Side-chain changes in a minibinder against an SMI1-KNR4 protein

A tryptophan on a strand, with acidic residues nearby, was the most distinctive feature of the site on this target, an SMI1-KNR4 cell-wall protein from Burkholderiales. The design set against it was a helical minibinder of 66 residues. All structures were modeled, and every effect on binding was a computed estimate that no experiment had tested.

Target sequence: MPSIRDLAEKHPELLRGDRKETEDRLSAVEKALDVRLPPDVRWLLLECGYGAVHAVSNIQQSIDDTFRFRASAGLDPRYVVLDDKGDAGVVLLDTSDESGPVVWADWRSAGLLHTGTGDSELFKSFSAWVEDRILDLGDE

Starting binder sequence: SRAELRREVRALVERYPFISVDIAEALPPDSPLYRARRDELVRRLRRHIPRLPFSFLRRVYRLRRR

Predicted starting complex, target first:
Amino acid sequence: MPSIRDLAEKHPELLRGDRKETEDRLSAVEKALDVRLPPDVRWLLLECGYGAVHAVSNIQQSIDDTFRFRASAGLDPRYVVLDDKGDAGVVLLDTSDESGPVVWADWRSAGLLHTGTGDSELFKSFSAWVEDRILDLGDE
Amino acid sequence: SRAELRREVRALVERYPFISVDIAEALPPDSPLYRARRDELVRRLRRHIPRLPFSFLRRVYRLRRR
């Protein structure tokens, strides 16, 4: 299974963006949400920023999105919203696992993930999610 | 199959013309405009055909991945 670094080396034009995050800004996100970002997420945002794959839309926006889902949908505090696609679903990072699993779920069921019900797709790690985004940009 | 999915989406758009969104193949897949058009198609499908399962909407979202 390729690491996030392997993916960035193989696909620099897709993962590397113009703007990178800083340690201070990521620490502020972690403090605001009371979470610890998995290492591959931190690495991507610090070293690559926001590339064309759009694996993370805007980690600063994740603060507001995560609080909104916590308040309105009962989202478990371990999750961080990486990308709110609206009716196309919500992309949730599981911060309780260092591999950074990702769930692409219906927003209606974002607070019900613990029940095993609902229609969602699981990516076993953050690098698996990024690889899915790379494939989305390819014309396979 | 992807061909079946494309036919299903095309049939829905023909039946419900107000769902139609131009997802022009000329748009780069990494562009914000392409993403916005794809999001709008899914939004219209869900809004006007609410019984569609979310798994179908995820497939539509990946339509270019054929």
């Amino acid at each position: 299974m390729p690491s996030i670094r392997d993916l960035a080396e193989k696909h620099p034009e897709l993962l590397r963006g113009d703007r990178k995050e800083t340690e201070d800004r990521l620490s502020a996100v972690e403090k605001a949400l009371d979470v610890r970002l998995p290492p591959d997420v931190r690495w991507l945002l610090l070293e690559c920023g926001y590339g064309a794959v759009h694996a993370v839309s805007n980690i600063q926006q994740s603060i507001d999105d995560t609080f909104r889902f916590r308040a309105s949908a009962g989202l478990d505090p371990r999750y961080v919203v990486l990308d709110d696609k609206g009716d196309a679903g919500v992309v949730l990072l599981d911060t309780s696992d260092e591999s950074g699993p990702v769930v692409w779920a219906d927003w209606r069921s974002a607070g019900l993930l613990h029940t095993g019900t609902g229609d969602s797709e699981l990516f076993k790690s953050f690098s698996a999610w990024v690889e899915d985004r790379i494939l989305d940009l390819g014309d396979e | 199959s992807r061909a079946e999915l494309r036919r299903e989406v095309r049939a829905l758009v023909e039946r419900y013309p107000f769902i139609s969104v131009d997802i022009a193949e000329a748009l780069p897949p990494d562009s914000p405009l392409y993403r916005a058009r794809r999001d709008e198609l899914v939004r219209r499908l869900r809004r006007h055909i609410p019984r569609l399962p979310f798994s179908f909407l995820r497939r539509v979202y990946r339509l270019r991945r054929r």

Each trial made one or two changes to the running best and was compared with it. At the outset the running best was the starting design, which the modeling could not place on the target with any confidence.

Trial 1. F54H/R62Y, both in the binder's third helix, gave a predicted loss. A hydrophobic phenyl ring became a smaller, more polar imidazole, and a flexible positive side chain became a neutral aromatic one. Neither the starting design nor the variant had a reliable position on the target, so no contact could explain the result, and the two changes could not be judged separately. The starting design remained the running best.

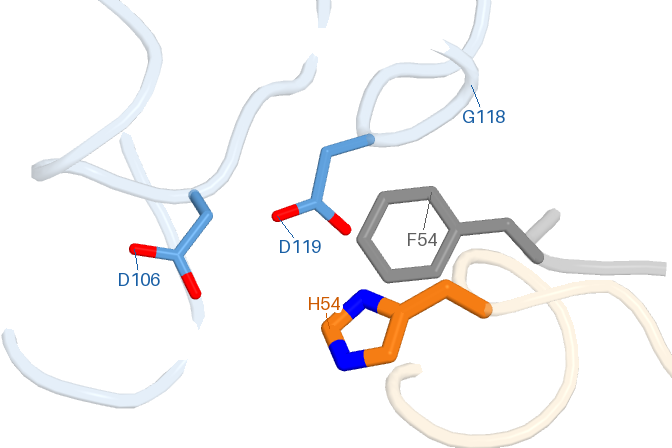
F54H with the old binder laid onto the new pose, showing the old side chain in gray, the new one in orange and target residues Asp106, Gly118 and Asp119 in blue. The close-ups each come from a single predicted structure, whose polar contacts are dashed; only those that persist from model to model count as bonds in the text.

Trial 2. A predicted loss followed D30R, in the loop ahead of the binder's second helix. The change reversed a charge and lengthened the side chain considerably. The binder's placement was uncertain both before and after, which left the cause open. The target carried many acidic residues, but adding positive charge at this position was evidently not enough to help, and Asp30 was retained.

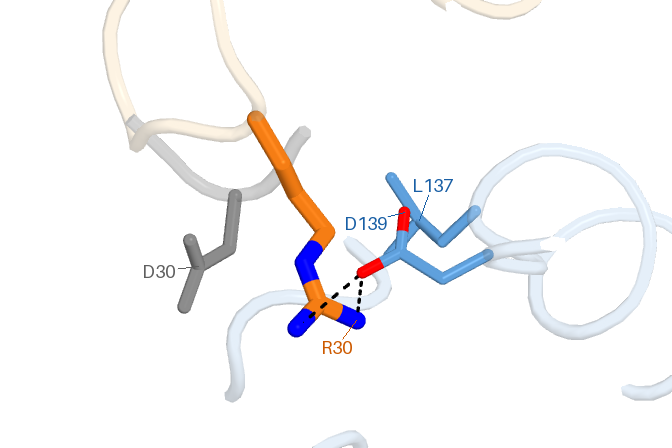
D30R near target residues Leu137 and Asp139, with the old binder laid onto the new pose.

Trial 3. R46F/R58Q, in the second and third helices respectively, came out as a predicted loss. Each change removed a positive charge, one in favor of an aromatic ring and the other in favor of a neutral amide. Losing arginines may have been unfavorable against an acidic target, but with no dependable model of either complex, that inference rested on general chemistry alone. Neither change was carried forward.

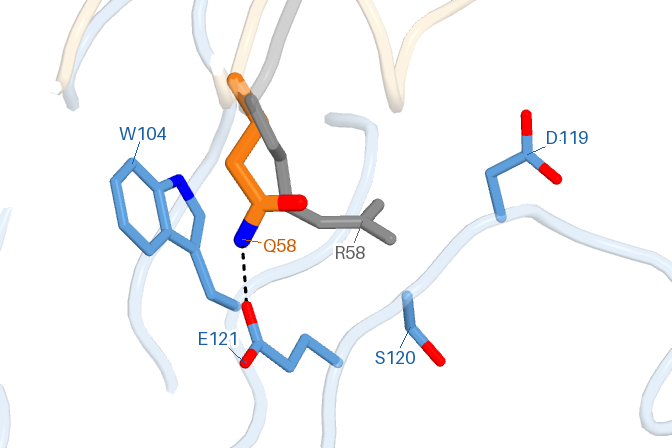
R58Q with target residues Trp104, Asp119, Ser120 and Glu121.

Trial 4. D39R, in the second helix, produced a large predicted gain. The binder now took up a defined position, in which its Arg39 lay against target Lys85. Both side chains were positive, so attraction between their charges could not be the reason. The long arginine may have offered a packing surface that aspartate lacked, and removing a carboxylate may have eased the approach to a largely acidic site. As the only change in the trial, D39R accounted for the gain whatever the mechanism, and this variant became the running best.

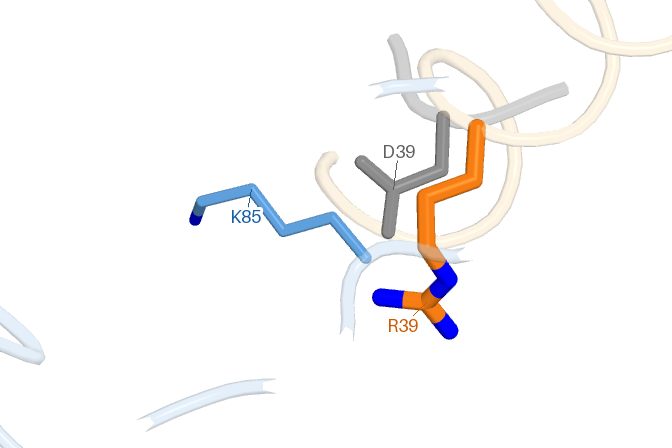
D39R beside target residue Lys85.

Trial 5. D22P/P28D, both in the loop between the first two helices, brought a large predicted loss. Neither position held a lasting contact with the target before or after, and the differences appeared elsewhere. Binder Asp30 no longer rested on target Ala52, and binder Arg35 lost its hydrogen bond and packing with target His54. A new contact between binder Arg65 and target Glu140 did not compensate. Proline restricts the backbone, so adding one and removing another plausibly reshaped the loop and displaced the residues just beyond it. Both changes were dropped.

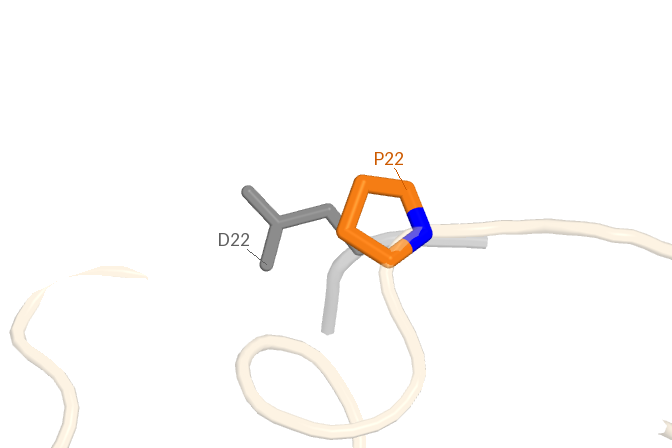
D22P with the old binder laid onto the new pose and no target residue close enough to be drawn.

Trial 6. With R47E, in the second helix, predicted binding was essentially unchanged. Neither the arginine nor the glutamate engaged the target consistently, and a contact that appeared between binder Arg64 and target Leu137 brought no clear benefit. A full charge reversal was thus tolerated here, in the same helix where reversing the charge at position 39 had mattered greatly. This suggested that the location of a charge counted for more than the binder's net charge. The running best kept Arg47.

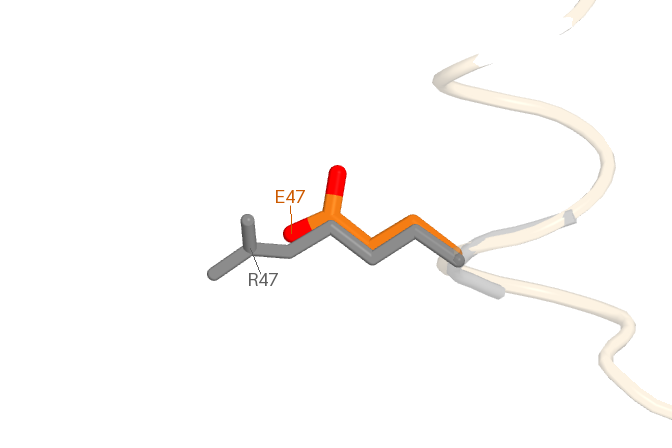
R47E, with no target residue near enough to appear.

Trial 7. L57F, in the third helix, led to a predicted loss. Leucine had only grazed target Asp87, and phenylalanine did no more. Elsewhere, binder Arg46 gave up its salt bridge with Asp87 and formed a hydrogen bond to that residue's backbone instead. The bulkier ring may have shifted the packing between the helices enough to trade a charge pair for a less favorable interaction, while adding nothing useful of its own. Leu57 stayed.

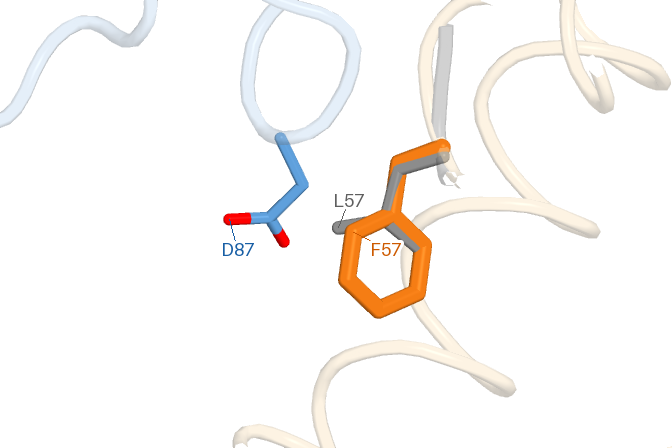
L57F next to target residue Asp87.

Trial 8. S55Y/R58N, both in the third helix, resulted in a large predicted loss. In the running best, binder Ser55 hydrogen-bonded to target Asp119 through its backbone and its side chain. Binder Arg58 lay against target Trp104 and Glu121 and formed salt bridges with Asp119 and Glu121. The variant could no longer be placed reliably. Asparagine lacked both the reach and the charge to span those carboxylates, and tyrosine was probably too large to copy serine's close hydrogen bond. Either change could have done most of the damage, and both were discarded.

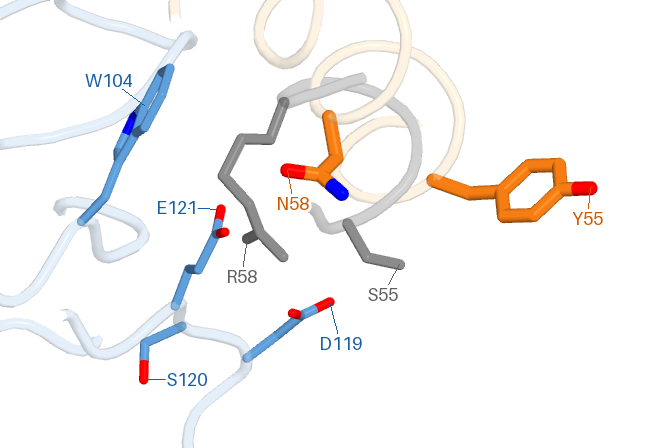
S55Y/R58N laid onto the earlier design's pose, with target residues Trp104, Asp119, Ser120 and Glu121.

Trial 9. The single change R46M, in the second helix, caused a large predicted loss. Binder Arg46 had formed salt bridges with target Asp87 and Asp106 while packing against Asp87 and Arg108. With methionine, the binder had no well-defined position on the target. Methionine preserved much of the length and flexibility but none of the charge, which pointed to the salt bridges as arginine's main contribution. They apparently outweighed any repulsion from the nearby target Arg108. The running best kept its arginine.

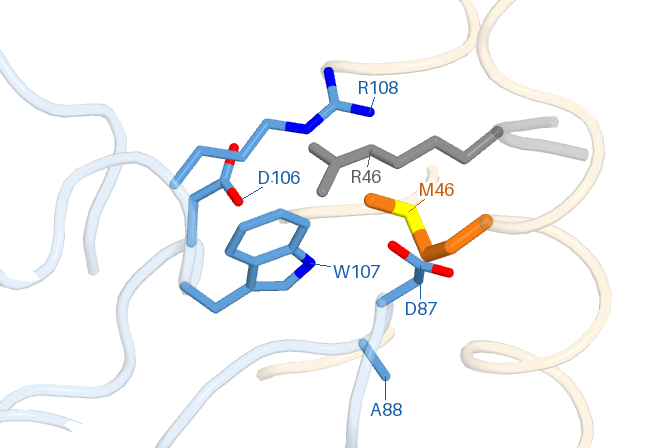
R46M laid onto the earlier design's pose, among target residues Asp87, Ala88, Asp106, Trp107 and Arg108.

Trial 10. For R39D/S55W, in the second and third helices, the outcome was a large predicted loss. The changes replaced the arginine that met target Lys85 and the serine that hydrogen-bonded to target Asp119, and the model of the complex became uncertain. R39D undid the change from trial 4 and could have been sufficient by itself. Tryptophan might also have crowded Asp119, but this trial could not establish that. Neither change was kept.

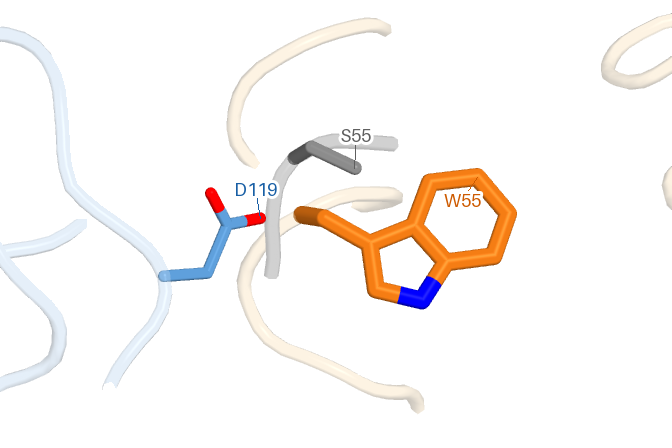
S55W beside target residue Asp119.

Trial 11. R43H/F54R, again in the second and third helices, registered a large predicted loss. Binder Arg43 had leaned on target Asp87. Binder Phe54 had nestled among target Ala88, Gly89, Trp104, Ala105, Asp106 and Asp119, where small residues beside the tryptophan seemed to leave room for a flat ring. No trustworthy placement emerged for the variant. Despite the neighboring aspartates, arginine was probably a poor substitute for that nonpolar packing, although the shorter histidine at position 43 may have contributed. The running best stood.

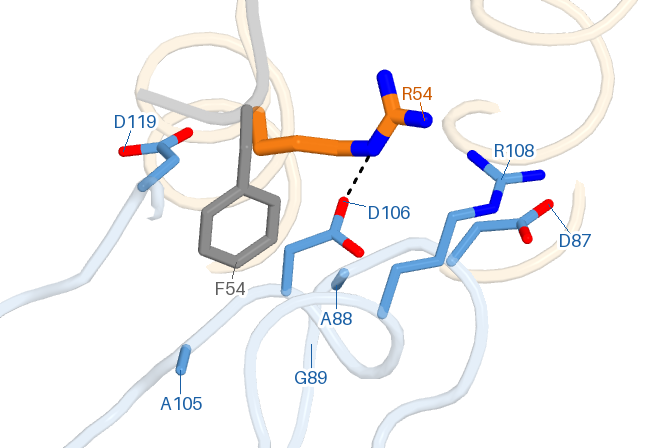
F54R among target residues Asp87, Ala88, Gly89, Ala105, Asp106, Arg108 and Asp119.

Trial 12. S55A/R65S, in the third helix and the tail after it, yielded a predicted loss. Binder Ala55 kept the backbone hydrogen bond to target Asp119 but, having no hydroxyl, lost the side-chain one. Binder Arg65 had made no persistent contact, whereas Ser65 brushed target Glu140, and binder Arg64 came to rest against target Leu137. The missing hydrogen bond was the simplest explanation, though the removal of positive charge from the tail could not be excluded. Both changes were set aside.

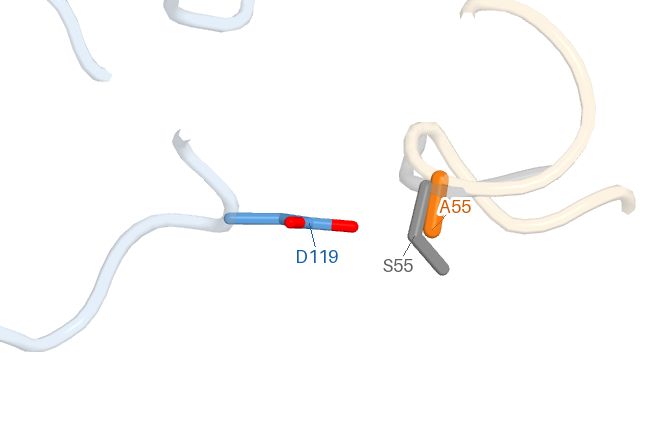
S55A with target residue Asp119.

Trial 13. A large predicted loss came with R35K/R46Y, both in the second helix. Binder Arg35 had packed against and hydrogen-bonded to target His54, and binder Arg46 had paired with target Asp87 and Asp106. The variant found no settled position. Lysine retained the charge at position 35 but not arginine's hydrogen-bonding geometry, and tyrosine could form no salt bridges. In light of R46M, the loss of Arg46 was a likely cause, while the effect of Lys35 remained unknown. Both arginines were retained.

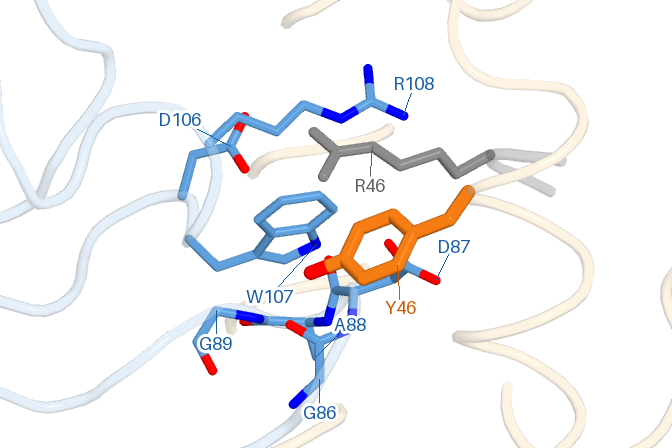
R46Y laid onto the earlier design's pose, with target residues including Asp87, Asp106, Trp107 and Arg108.

Trial 14. R39F/F54N, in the second and third helices, ended in a large predicted loss. The running best had set Arg39 against target Lys85 and Phe54 against the patch around target Trp104, whereas the variant's placement was too doubtful for contacts to be read. Asparagine was small and polar and would be expected to cover that patch poorly. Histidine, arginine and asparagine at position 54 had now all accompanied losses, consistent with a preference for a hydrophobic ring, but each had come with a second change. This pair was also dropped.

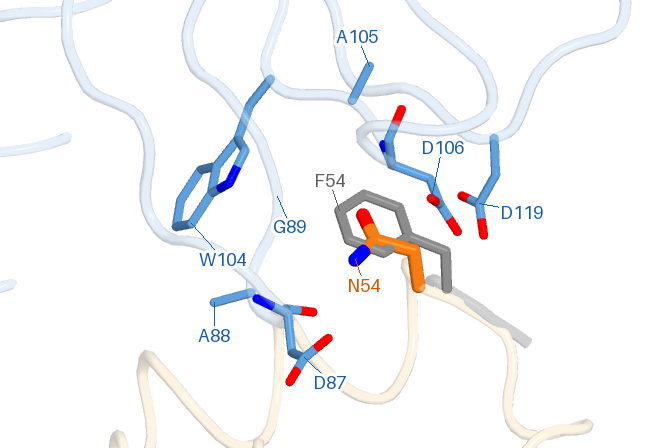
F54N among target residues Asp87, Ala88, Gly89, Trp104, Ala105, Asp106 and Asp119.

Trial 15. R44Q, in the second helix, made no appreciable difference to predicted binding. Neither side chain kept up any contact with the target. Like position 47, this position was close in sequence to binder Arg46 yet tolerated the loss of its positive charge, presumably because the turn of the helix directed it away from the target's carboxylates. With no advantage to offer, the change was not adopted.

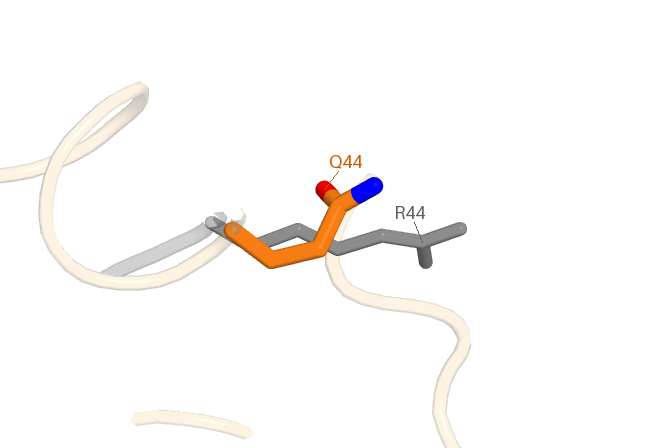
R44Q, with no target residue within drawing distance.

Trial 16. P29R/Y61E, in the loop before the second helix and in the third helix, gave a large predicted loss. Binder Pro29 had touched target Leu137, and binder Tyr61 had lain against target Lys85, Ala88 and Trp104. After the changes, the modeling no longer located the binder with confidence. Glutamate removed a broad aromatic surface and brought negative charge toward an acidic site, while replacing the proline may have loosened the loop. Their shares in the loss could not be separated, and neither was carried forward.

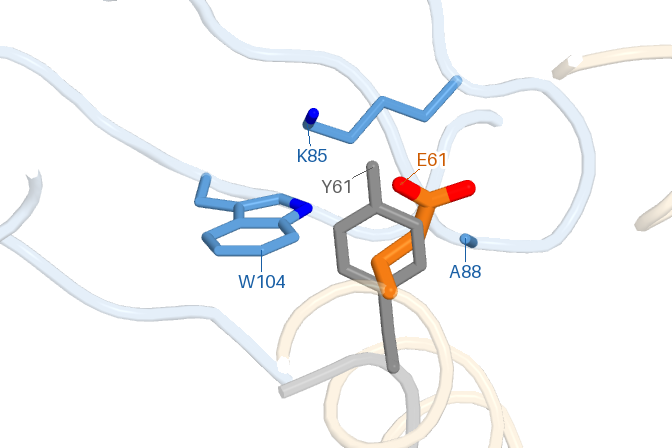
Y61E with target residues Lys85, Ala88 and Trp104.

Trial 17. F18G/L33E, in the loop after the first helix and in the second helix, returned a predicted gain. Neither position was in sustained contact with the target before or after, so the contacts did not explain the result. Both changes removed hydrophobic side chains. Glycine may have let the loop relax, or glutamate may have suited the early part of the helix, but these were conjectures and neither change was tried alone. The pair was kept, and the variant became the running best.

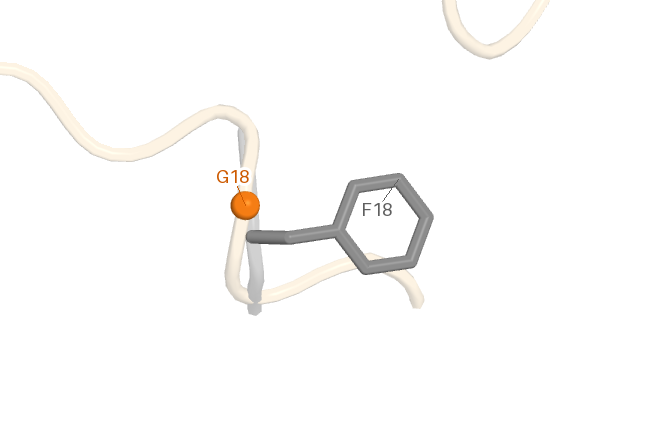
F18G, with no target residue close enough to be shown.

The best design overall was the one from trial 17. It differed from the start by F18G/L33E/D39R, showed a large predicted gain over it and had a confidently modeled interface.

Final binder sequence: SRAELRREVRALVERYPGISVDIAEALPPDSPEYRARRRELVRRLRRHIPRLPFSFLRRVYRLRRR

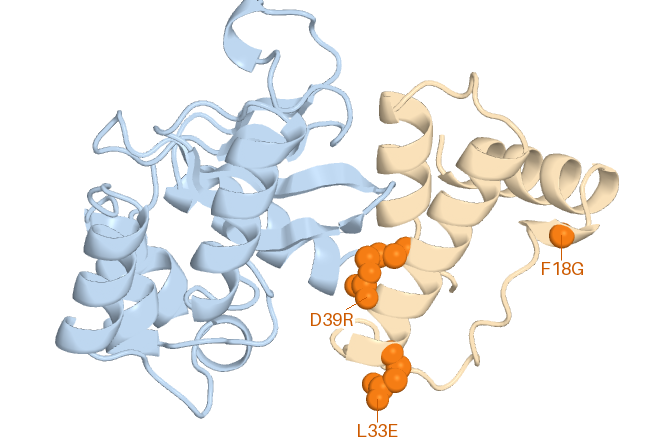
The whole final complex, with the target in pale blue, the binder in pale orange and the side chains that differ from the start as orange spheres.

Taken together, the predictions favored a binder that covered the area around target Trp104 with aromatic rings and met the surrounding carboxylates with arginines. The third helix supplied the rings: Phe54 sat against target Ala88, Gly89, Trp104 and their neighbors, and Tyr61 against Lys85, Ala88 and Trp104. Binder Arg58 and Arg62 also lay against the tryptophan, and both formed salt bridges with target Glu121, with Arg62 reaching Asp132 as well despite the nearby Arg133. Support for these positions came from the modeled contacts and from paired changes only.

The clearest single-change evidence lay in the second helix. The predictions favored arginine over aspartate at position 39, against target Lys85, and arginine over methionine at position 46, between target Asp87 and Asp106. Binder Val42 added compact packing against Asp87 and Ala88. Around this center, binder Asp30 and Arg35 met target Ala52 and His54, while binder Arg2 and Arg64 paired with target Asp139 and Asp136, respectively. Serine appeared preferable at position 55, although its hydrogen bonds to Asp119 were not among the final design's contacts.

The predictions disfavored variants that removed the salt-bridging arginines, put polar or charged residues in place of the interface rings, returned aspartate to position 39, enlarged Leu57 to phenylalanine or rearranged the loop prolines. Positions 44 and 47 tolerated the substitutions tried, and glycine at 18 together with glutamate at 33 was favored without any lasting contact with the target.